Substitutions in a nanobody designed against glutaredoxin

The target was glutaredoxin from Propionibacteriaceae: MDMTHHPPTTAETNVSGLPGVTLLVTTGCQYCEDARSELSARSSRAELDLDIVSVGSAYGKALQAAHRPAMFPLVLIDGKRFSVGRLPRRKLDRALSKRAVR

The starting nanobody, numbered sequentially along its chain, was: QVQLVESGGGMVQPGGSLRLSCAASGFAIGRKPMHWVRRAPGKGPEWVSTITAGGGTTYYADSVKGRFTISRDNAKNTLYLQMNSLKPEDTALYYCAKALRIESDDSIELEYWGQGTQVTVSS

A model of the two together, with the target as the first chain:
């Protein structure tokens, strides 16, 4: 079983209300790997909380059924569709900046 | 410190109901997706349900649709799982999770601070 415990001394202690980003990925998808790398780096810097979900999983299938993305990856911010395909970094920067100033 | 404390488990007969609670501290539960995951004896982790930030859109595994309802109370900073029409196959240790990484092949990584709450369904 690969259930990993994360002690509560991590980045979550200093940032409440970070945007929740969900990345839905599939295999053989370069844009998915590019988005995974970029979003993981931002998560490591405590700019967002990141969920990474494979389309082959039960949750991934539920997301695909609900959002029916035309291409991968699908990115949701706070549960709402943000982008499909290549991660639009400038649009992402604006979305994250808007939440930070609130 | 971020903490998640699950409670409300117990032993019930098939067809019974239970309501699980997950009390959160150190973050606002309504600002991010929250998940229920369960682990049956001898099995890997199984995603059960998710509620999204804000508007509260909900998702369910096919095995629990129509029987389980995820919800939250932002004022109490608490996540719930109402479980109706329970079956022996629902027997598991139930965890709530703040962060979730689900790779293919049933590999699940959780940001989890509690010990879970045991649900046992047997006649």
């Amino acid at each position: 079983m690969d259930m990993t415990h994360h002690p509560p001394t991590t980045a979550e202690t200093n940032v409440s209300g970070l945007p929740g980003v969900t990345l839905l990925v599939t295999t053989g998808c370069q844009y998915c790997e590019d988005a995974r790398s970029e979003l993981s780096a931002r998560s490591s810097r405590a700019e967002l909380d990141l969920d990474i979900v494979s389309v082959g999983s039960a949750y991934g299938k539920a997301l695909q059924a609900a959002h029916r993305p035309a291409m991968f990856p699908l990115v949701l911010i706070d549960g709402k569709r943000f982008s499909v395909g290549r991660l639009p970094r400038r649009k992402l920067d604006r979305a994250l900046s808007k939440r930070a100033v609130r | 410190q971020v903490q998640l404390v699950e409670s409300g488990g117990g032993m019930v007969q098939p067809g019974g109901s239970l309501r699980l609670s997950c009390a959160a501290s150190g973050f606002a539960i309504g600002r991010k997706p929250m998940h229920w995951v369960r682990r049956a004896p001898g099995k890997g982790p199984e995603w059960v349900s998710t509620i999204t930030a804000g508007g509260g859109t909900t998702y369910y595994a096919d095995s629990v649709k129509g029987r389980f309802t995820i919800s939250r109370d932002n004022a109490k900073n608490t996540l719930y799982l109402q479980m109706n029409s329970l079956k022996p196959e629902d027997t598991a240790l139930y965890y709530c999770a703040k962060a979730l990484r689900i790779e293919s092949d049933d590999s699940i990584e959780l940001e989890y601070w509690g010990q879970g709450t045991q649900v046992t369904v047997s006649s």

All structures and effects on binding were a model's predictions, presumably reasonable but never measured.

Trial 1 made Gly26→Asn + His35→Gly + Glu103→Gln + Ser107→Tyr in the binder. His35 had rested on target Tyr59, and Glu103 had formed a salt bridge with target Arg36. In the model, the substitutions rendered the binder less sticky. Both contacts vanished, either loss being a plausible cause, although Gln103 gained a backbone hydrogen bond to target Ser54.

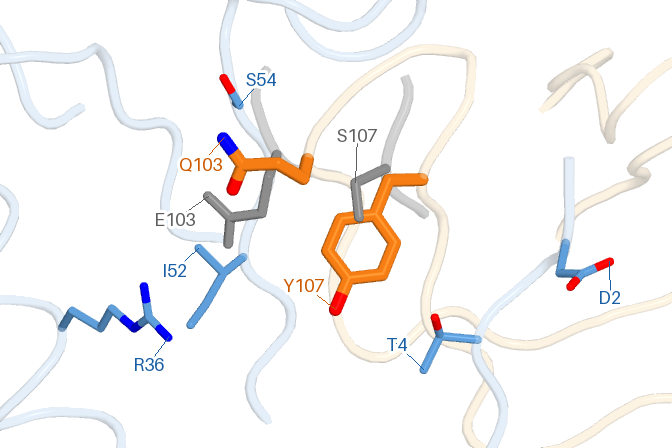
Glu103→Gln + Ser107→Tyr, with old side chains gray, new ones orange, and target residues including Thr4, Arg36 and Ser54 blue. Throughout, dashed lines are the polar contacts of just the one model drawn; the text goes by what most predictions agree on, which may be fewer bonds.

Trial 2 made Leu100→Phe + Ile102→Thr + Tyr112→Ile in CDR3. Leu100 and Ile102 had paired their backbones with a target strand, and Ile102 had also touched target Val53 and Tyr59. This binder was a weaker predicted hit than the parent sequence. Phe100 reached target Asp51 and Tyr59, but only Thr102 still paired with target Ile52. Reduced pairing and the loss of isoleucine's hydrophobic contacts probably contributed.

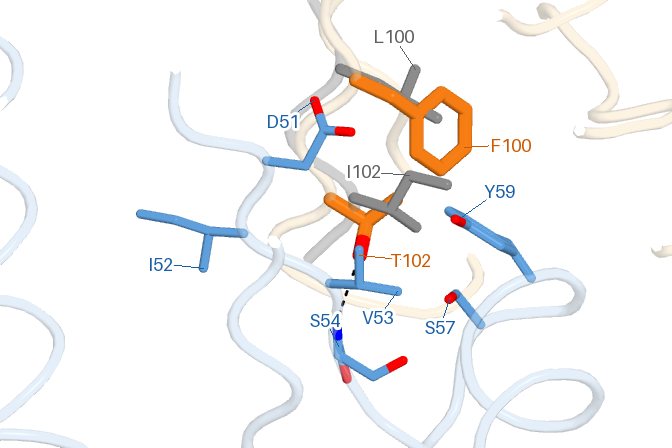
Leu100→Phe + Ile102→Thr beside target Asp51 through Ser54 and Tyr59.

Trial 3 made Thr50→Asn + Ser104→Gly + Ile108→Val. Only Thr50, in CDR2, had made a substantial contact, with target Tyr59. Next to the parent sequence, the variant was predicted to bind far worse. The model could not place it reliably, leaving no contacts to explain why.

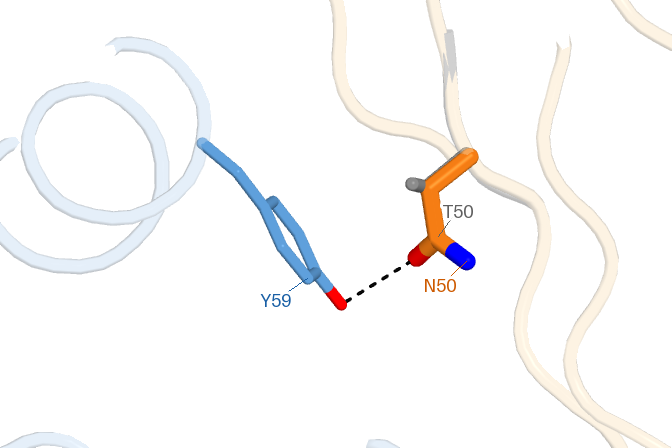
Thr50→Asn beside target Tyr59.

Trial 4 made Glu103→Asp, shortening the CDR3 side chain that had paired with target Arg36. I read the prediction as a large gain for binding, and the variant became the parent sequence. Asp103 gave up the salt bridge and only grazed target Ser54 and Ser57. The binder shifted, bringing its Asp106 against target Ser57 and into a hydrogen bond with the Ala58 backbone. The benefit probably came from this repositioning.

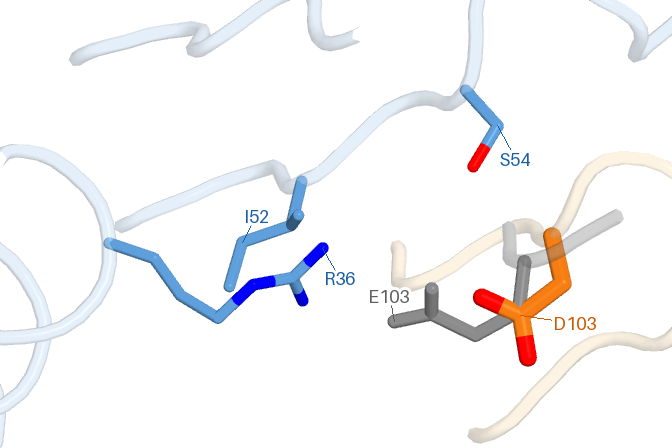
Glu103→Asp with target Arg36, Ile52 and Ser54.

Trial 5 made Leu100→His. The leucine had bonded through its backbone to target Asp51 and Ile52 while leaning on target Tyr59. Histidine left the modelled binder far less sticky. Of those contacts it kept only Ile52, and as the binder moved, its Ile102 left target Val53. A polar ring apparently substituted poorly for an aliphatic side chain here.

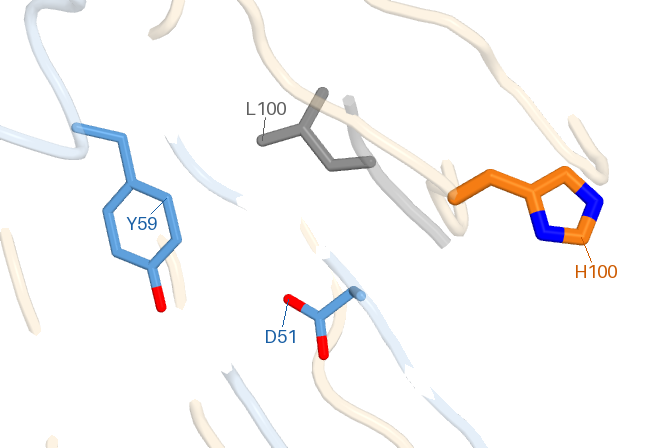
Leu100→His with target Asp51 and Tyr59.

Trial 6 made Thr50→Leu, changing a residue that lay against target Tyr59. The result was a far weaker computed hit than the parent sequence. No dependable binding arrangement emerged, suggesting that the larger leucine did not fit, however hydrophobic it was.

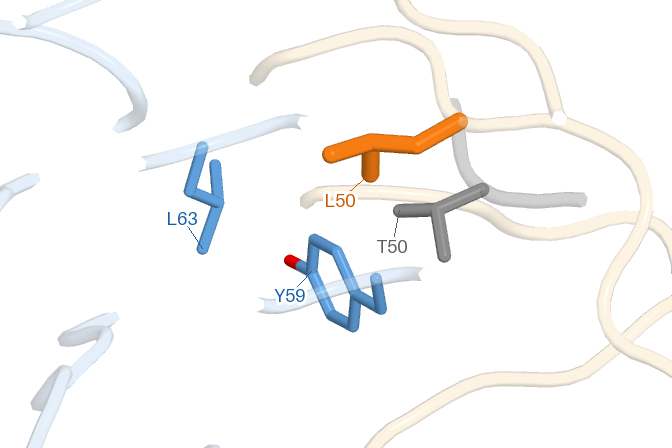
Thr50→Leu with target Tyr59 and Leu63.

Trial 7 made Arg31→Ser + Arg101→Ala + Ser104→Glu, at residues that had touched target Ser16, Ile52 and Gly56, respectively. Compared with the parent sequence, the variant bound far worse in the model. Glu104 gained contacts with target Thr27 and Ser54, but the two shortened residues hardly reached the target, and binder Leu100 and Ile102 left target Tyr59 and Val53. The lost packing may have outweighed the gains.

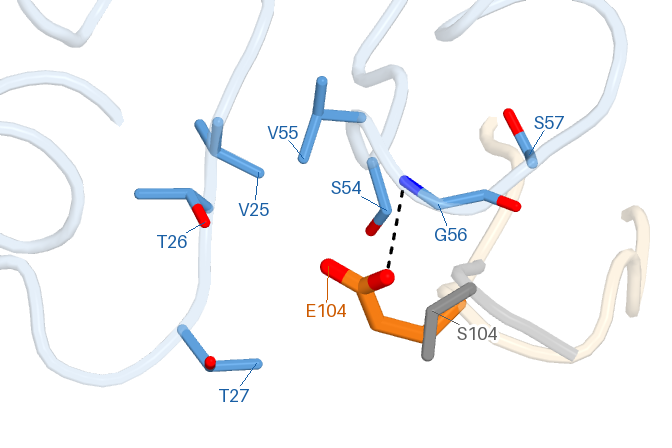
Ser104→Glu with target Thr27, Ser54 and Gly56.

Trial 8 made Thr50→Tyr + Tyr59→Trp + Arg101→His + Asp106→Gly. Binder Thr50 and Tyr59 had lain against the target helix bearing its own Tyr59, while Arg101 touched target Ile52 and Asp106 held target Ser57 and Ala58. I took the prediction as a large loss for binding. The binder's placement was uncertain, though two enlarged side chains may have crowded the helix.

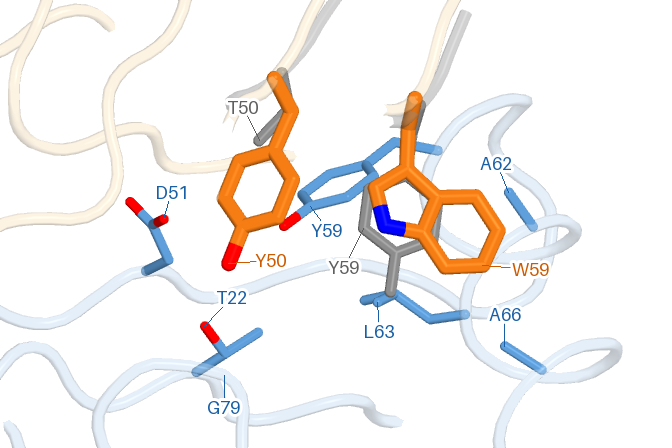
Thr50→Tyr + Tyr59→Trp with target Tyr59, Ala62, Leu63 and Ala66.

Trial 9 made Arg31→Asn + Asp103→Glu + Ser104→Val + Asp106→Tyr. Arg31 had touched target Ser16, and the others had lined target Ser54 through Ala58. The set made the binder less sticky in the prediction. Asn31 met target Gly17, Glu103 regained target Arg36, and Tyr106 lacked the hydrogen bond to target Ala58. This largely reversed the exchange in trial 4, a possible reason for the decline.

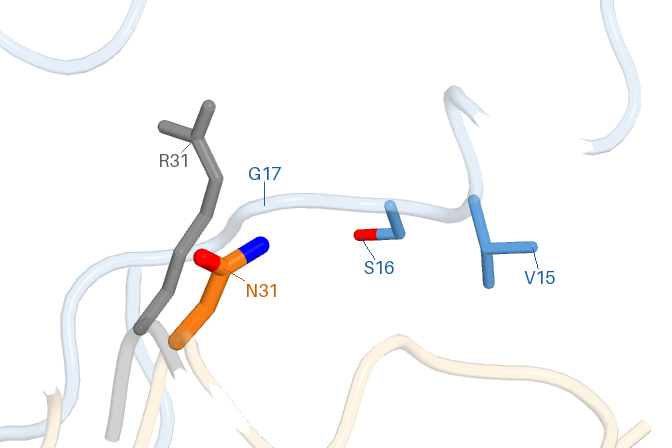
Arg31→Asn with target Val15, Ser16 and Gly17.

Trial 10 made Ala28→Ser + Arg31→Glu + Pro33→Gly + Ser104→Gly. The three CDR1 residues had lain along target Val15 through Gly20, and Ser104 against target Gly56. This was a far weaker predicted hit than the parent sequence. Glu31 bonded to the target Gly17 backbone, but Gly33 lost contact and Ile102 slipped off target Val53. Two new glycines may have loosened the loops.

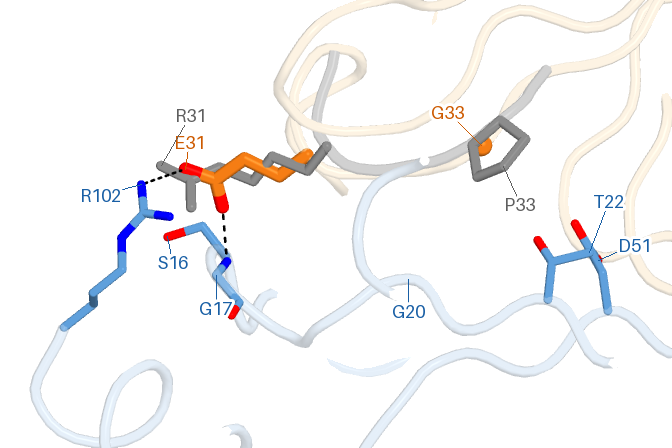
Arg31→Glu + Pro33→Gly with target Ser16, Gly17 and Gly20.

Trial 11 made Pro33→Asn + Gly55→Ser + Ser104→Glu. Pro33 had touched target Gly20 and Ser104 target Gly56, while Gly55 had no lasting partner. Next to the parent sequence, the variant was predicted to bind better, and replaced it. Asn33 hydrogen-bonded to target Thr22 and Asp51, Ser55 bonded to the target Asp78 backbone, and Glu104 lay against target Thr27. The added polar contacts probably helped, although no substitution was tested alone.

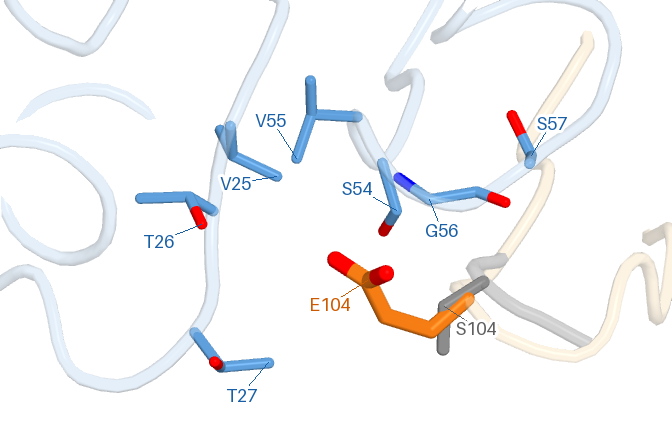
Ser104→Glu with target Thr27 and Ser54 through Ser57.

Trial 12 made Ile29→Val + Gly30→Ile + Arg31→Thr + Gly54→Arg. Arg31 had rested on target Gly17, and Gly54 had brushed target Asp78. I counted the computed result as a gain for binding, and this became the parent sequence. Arg54 formed a salt bridge with target Asp78 and hydrogen bonds to the Gly17 and Leu18 backbones, despite the like charge of target Arg99 nearby. It seemed the likeliest contributor, since the other three scarcely met the target.

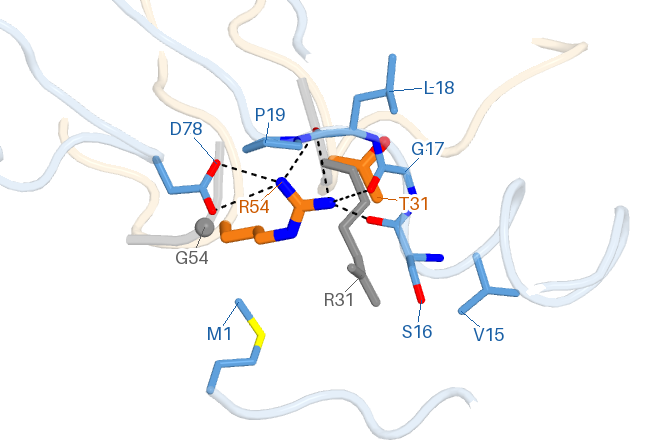
Arg31→Thr + Gly54→Arg with target Gly17, Leu18 and Asp78.

Trial 13 made Thr50→His, again at the contact with target Tyr59. The substitution rendered the modelled binder far less sticky. His50 added a hydrogen bond to that tyrosine, but binder His35 and Leu100 lost theirs to target Asp51. As with the other replacements for Thr50, extra bulk may have disturbed a close fit.

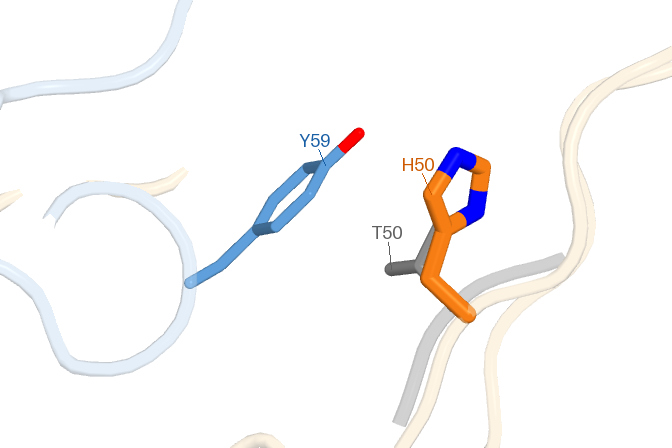
Thr50→His beside target Tyr59.

Trial 14 made Arg54→Tyr, replacing the CDR2 link to target Gly17, Leu18 and Asp78. The binder was a weaker predicted hit than the parent sequence. Tyrosine lay against target Asp78 and Arg99 without the salt bridge or hydrogen bonds, suggesting that these were worth more than relief from charge repulsion.

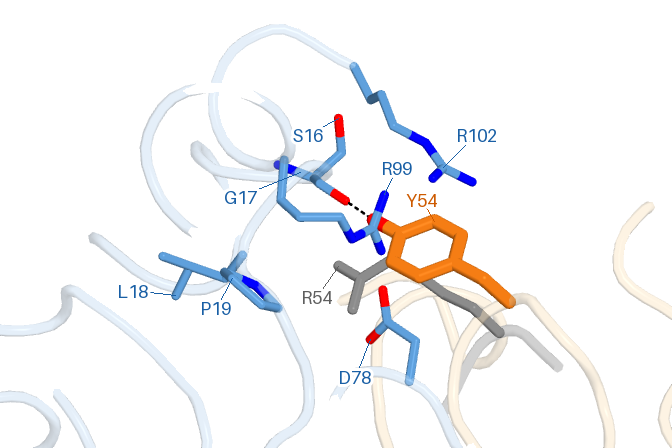
Arg54→Tyr with target Gly17, Leu18, Asp78 and Arg99.

Trial 15 made Lys32→Asp, reversing a CDR1 charge that had paired with target Asp49. Beside the parent sequence, the variant was expected to bind about equally well, and was not kept. Two negative charges now sat together, so the contacts did not explain this tolerance.

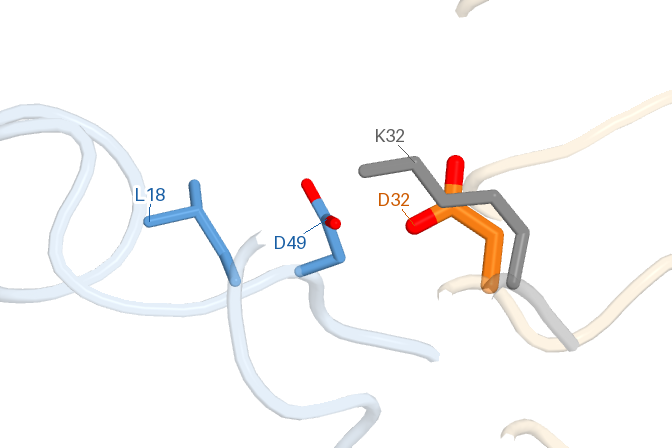
Lys32→Asp with target Leu18 and Asp49.

Trial 16 made Ala53→His + Tyr59→Met + Glu104→His. Ala53 had touched target Asp78, binder Tyr59 had spanned the target helix to His67, and Glu104 had contacted target Thr27, Ser54 and Gly56. I saw a large predicted loss for binding. Both histidines made hydrogen bonds, but Met59 lost target Ala66 and His67, and binder Arg54 lost its bonds to the target backbone. Either disruption could have mattered.

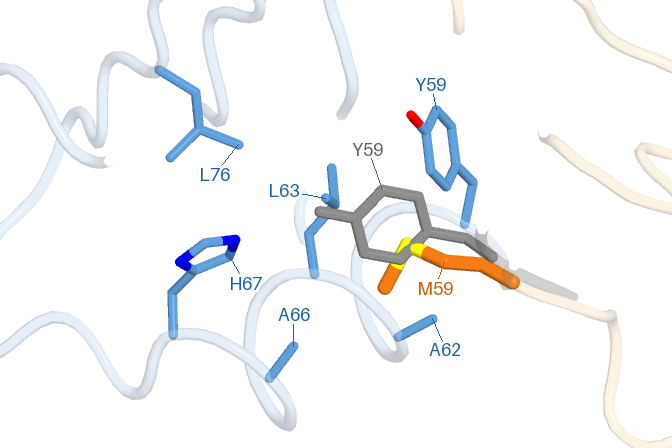
Binder Tyr59→Met with target Tyr59, Ala62, Leu63, Ala66 and His67.

Trial 17 made Arg101→Val, where CDR3 lay against target Ile52. In the model, this left the binder about as sticky as before, and the parent sequence stayed. Valine kept the contact, which apparently needed no positive charge.

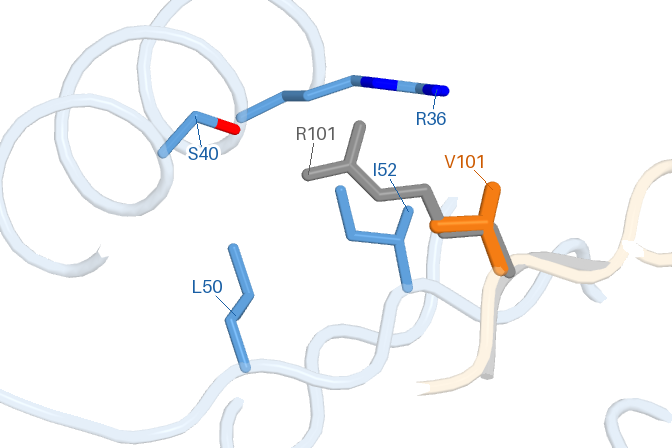
Arg101→Val with target Arg36, Ser40, Leu50 and Ile52.

The best design came from trial 12 and carried Ile29→Val + Gly30→Ile + Arg31→Thr + Pro33→Asn + Gly54→Arg + Gly55→Ser + Glu103→Asp + Ser104→Glu. It was predicted to bind far better than the start, through a confidently modelled interface.

Its sequence was: QVQLVESGGGMVQPGGSLRLSCAASGFAVITKNMHWVRRAPGKGPEWVSTITARSGTTYYADSVKGRFTISRDNAKNTLYLQMNSLKPEDTALYYCAKALRIDEDDSIELEYWGQGTQVTVSS

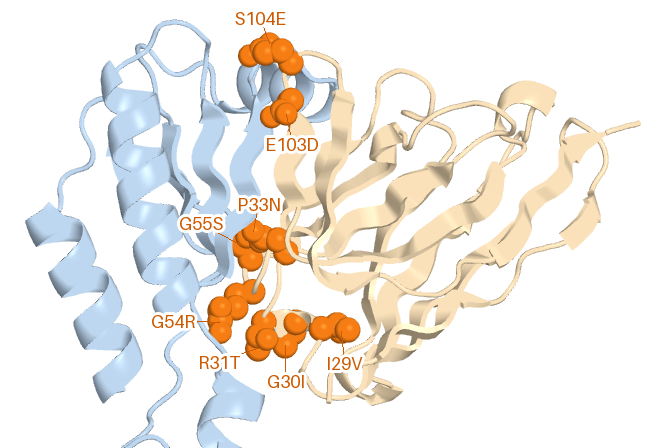
The final complex, with the target pale blue, the binder pale orange, and side chains differing from the start as orange spheres.

The predictions favored a CDR3 that paired with the target strand from Asp51 to Ser54, carrying aliphatic residues at binder positions 100 and 102, aspartate rather than glutamate at 103, and probably a hydrogen-bond acceptor at 106. Against the target helix from Ala58 to His67, they favored compact Thr50 and aromatic, hydrogen-bonding Tyr59 on the binder. Binder Arg54 suited target Asp78, while polar Asn33, Ser55 and Glu104 helped as a group. The binder's positive charges at 32 and 101 each appeared dispensable. The predictions argued against enlarging binder position 50, placing a polar ring at 100 and, less certainly, introducing glycine at contact positions.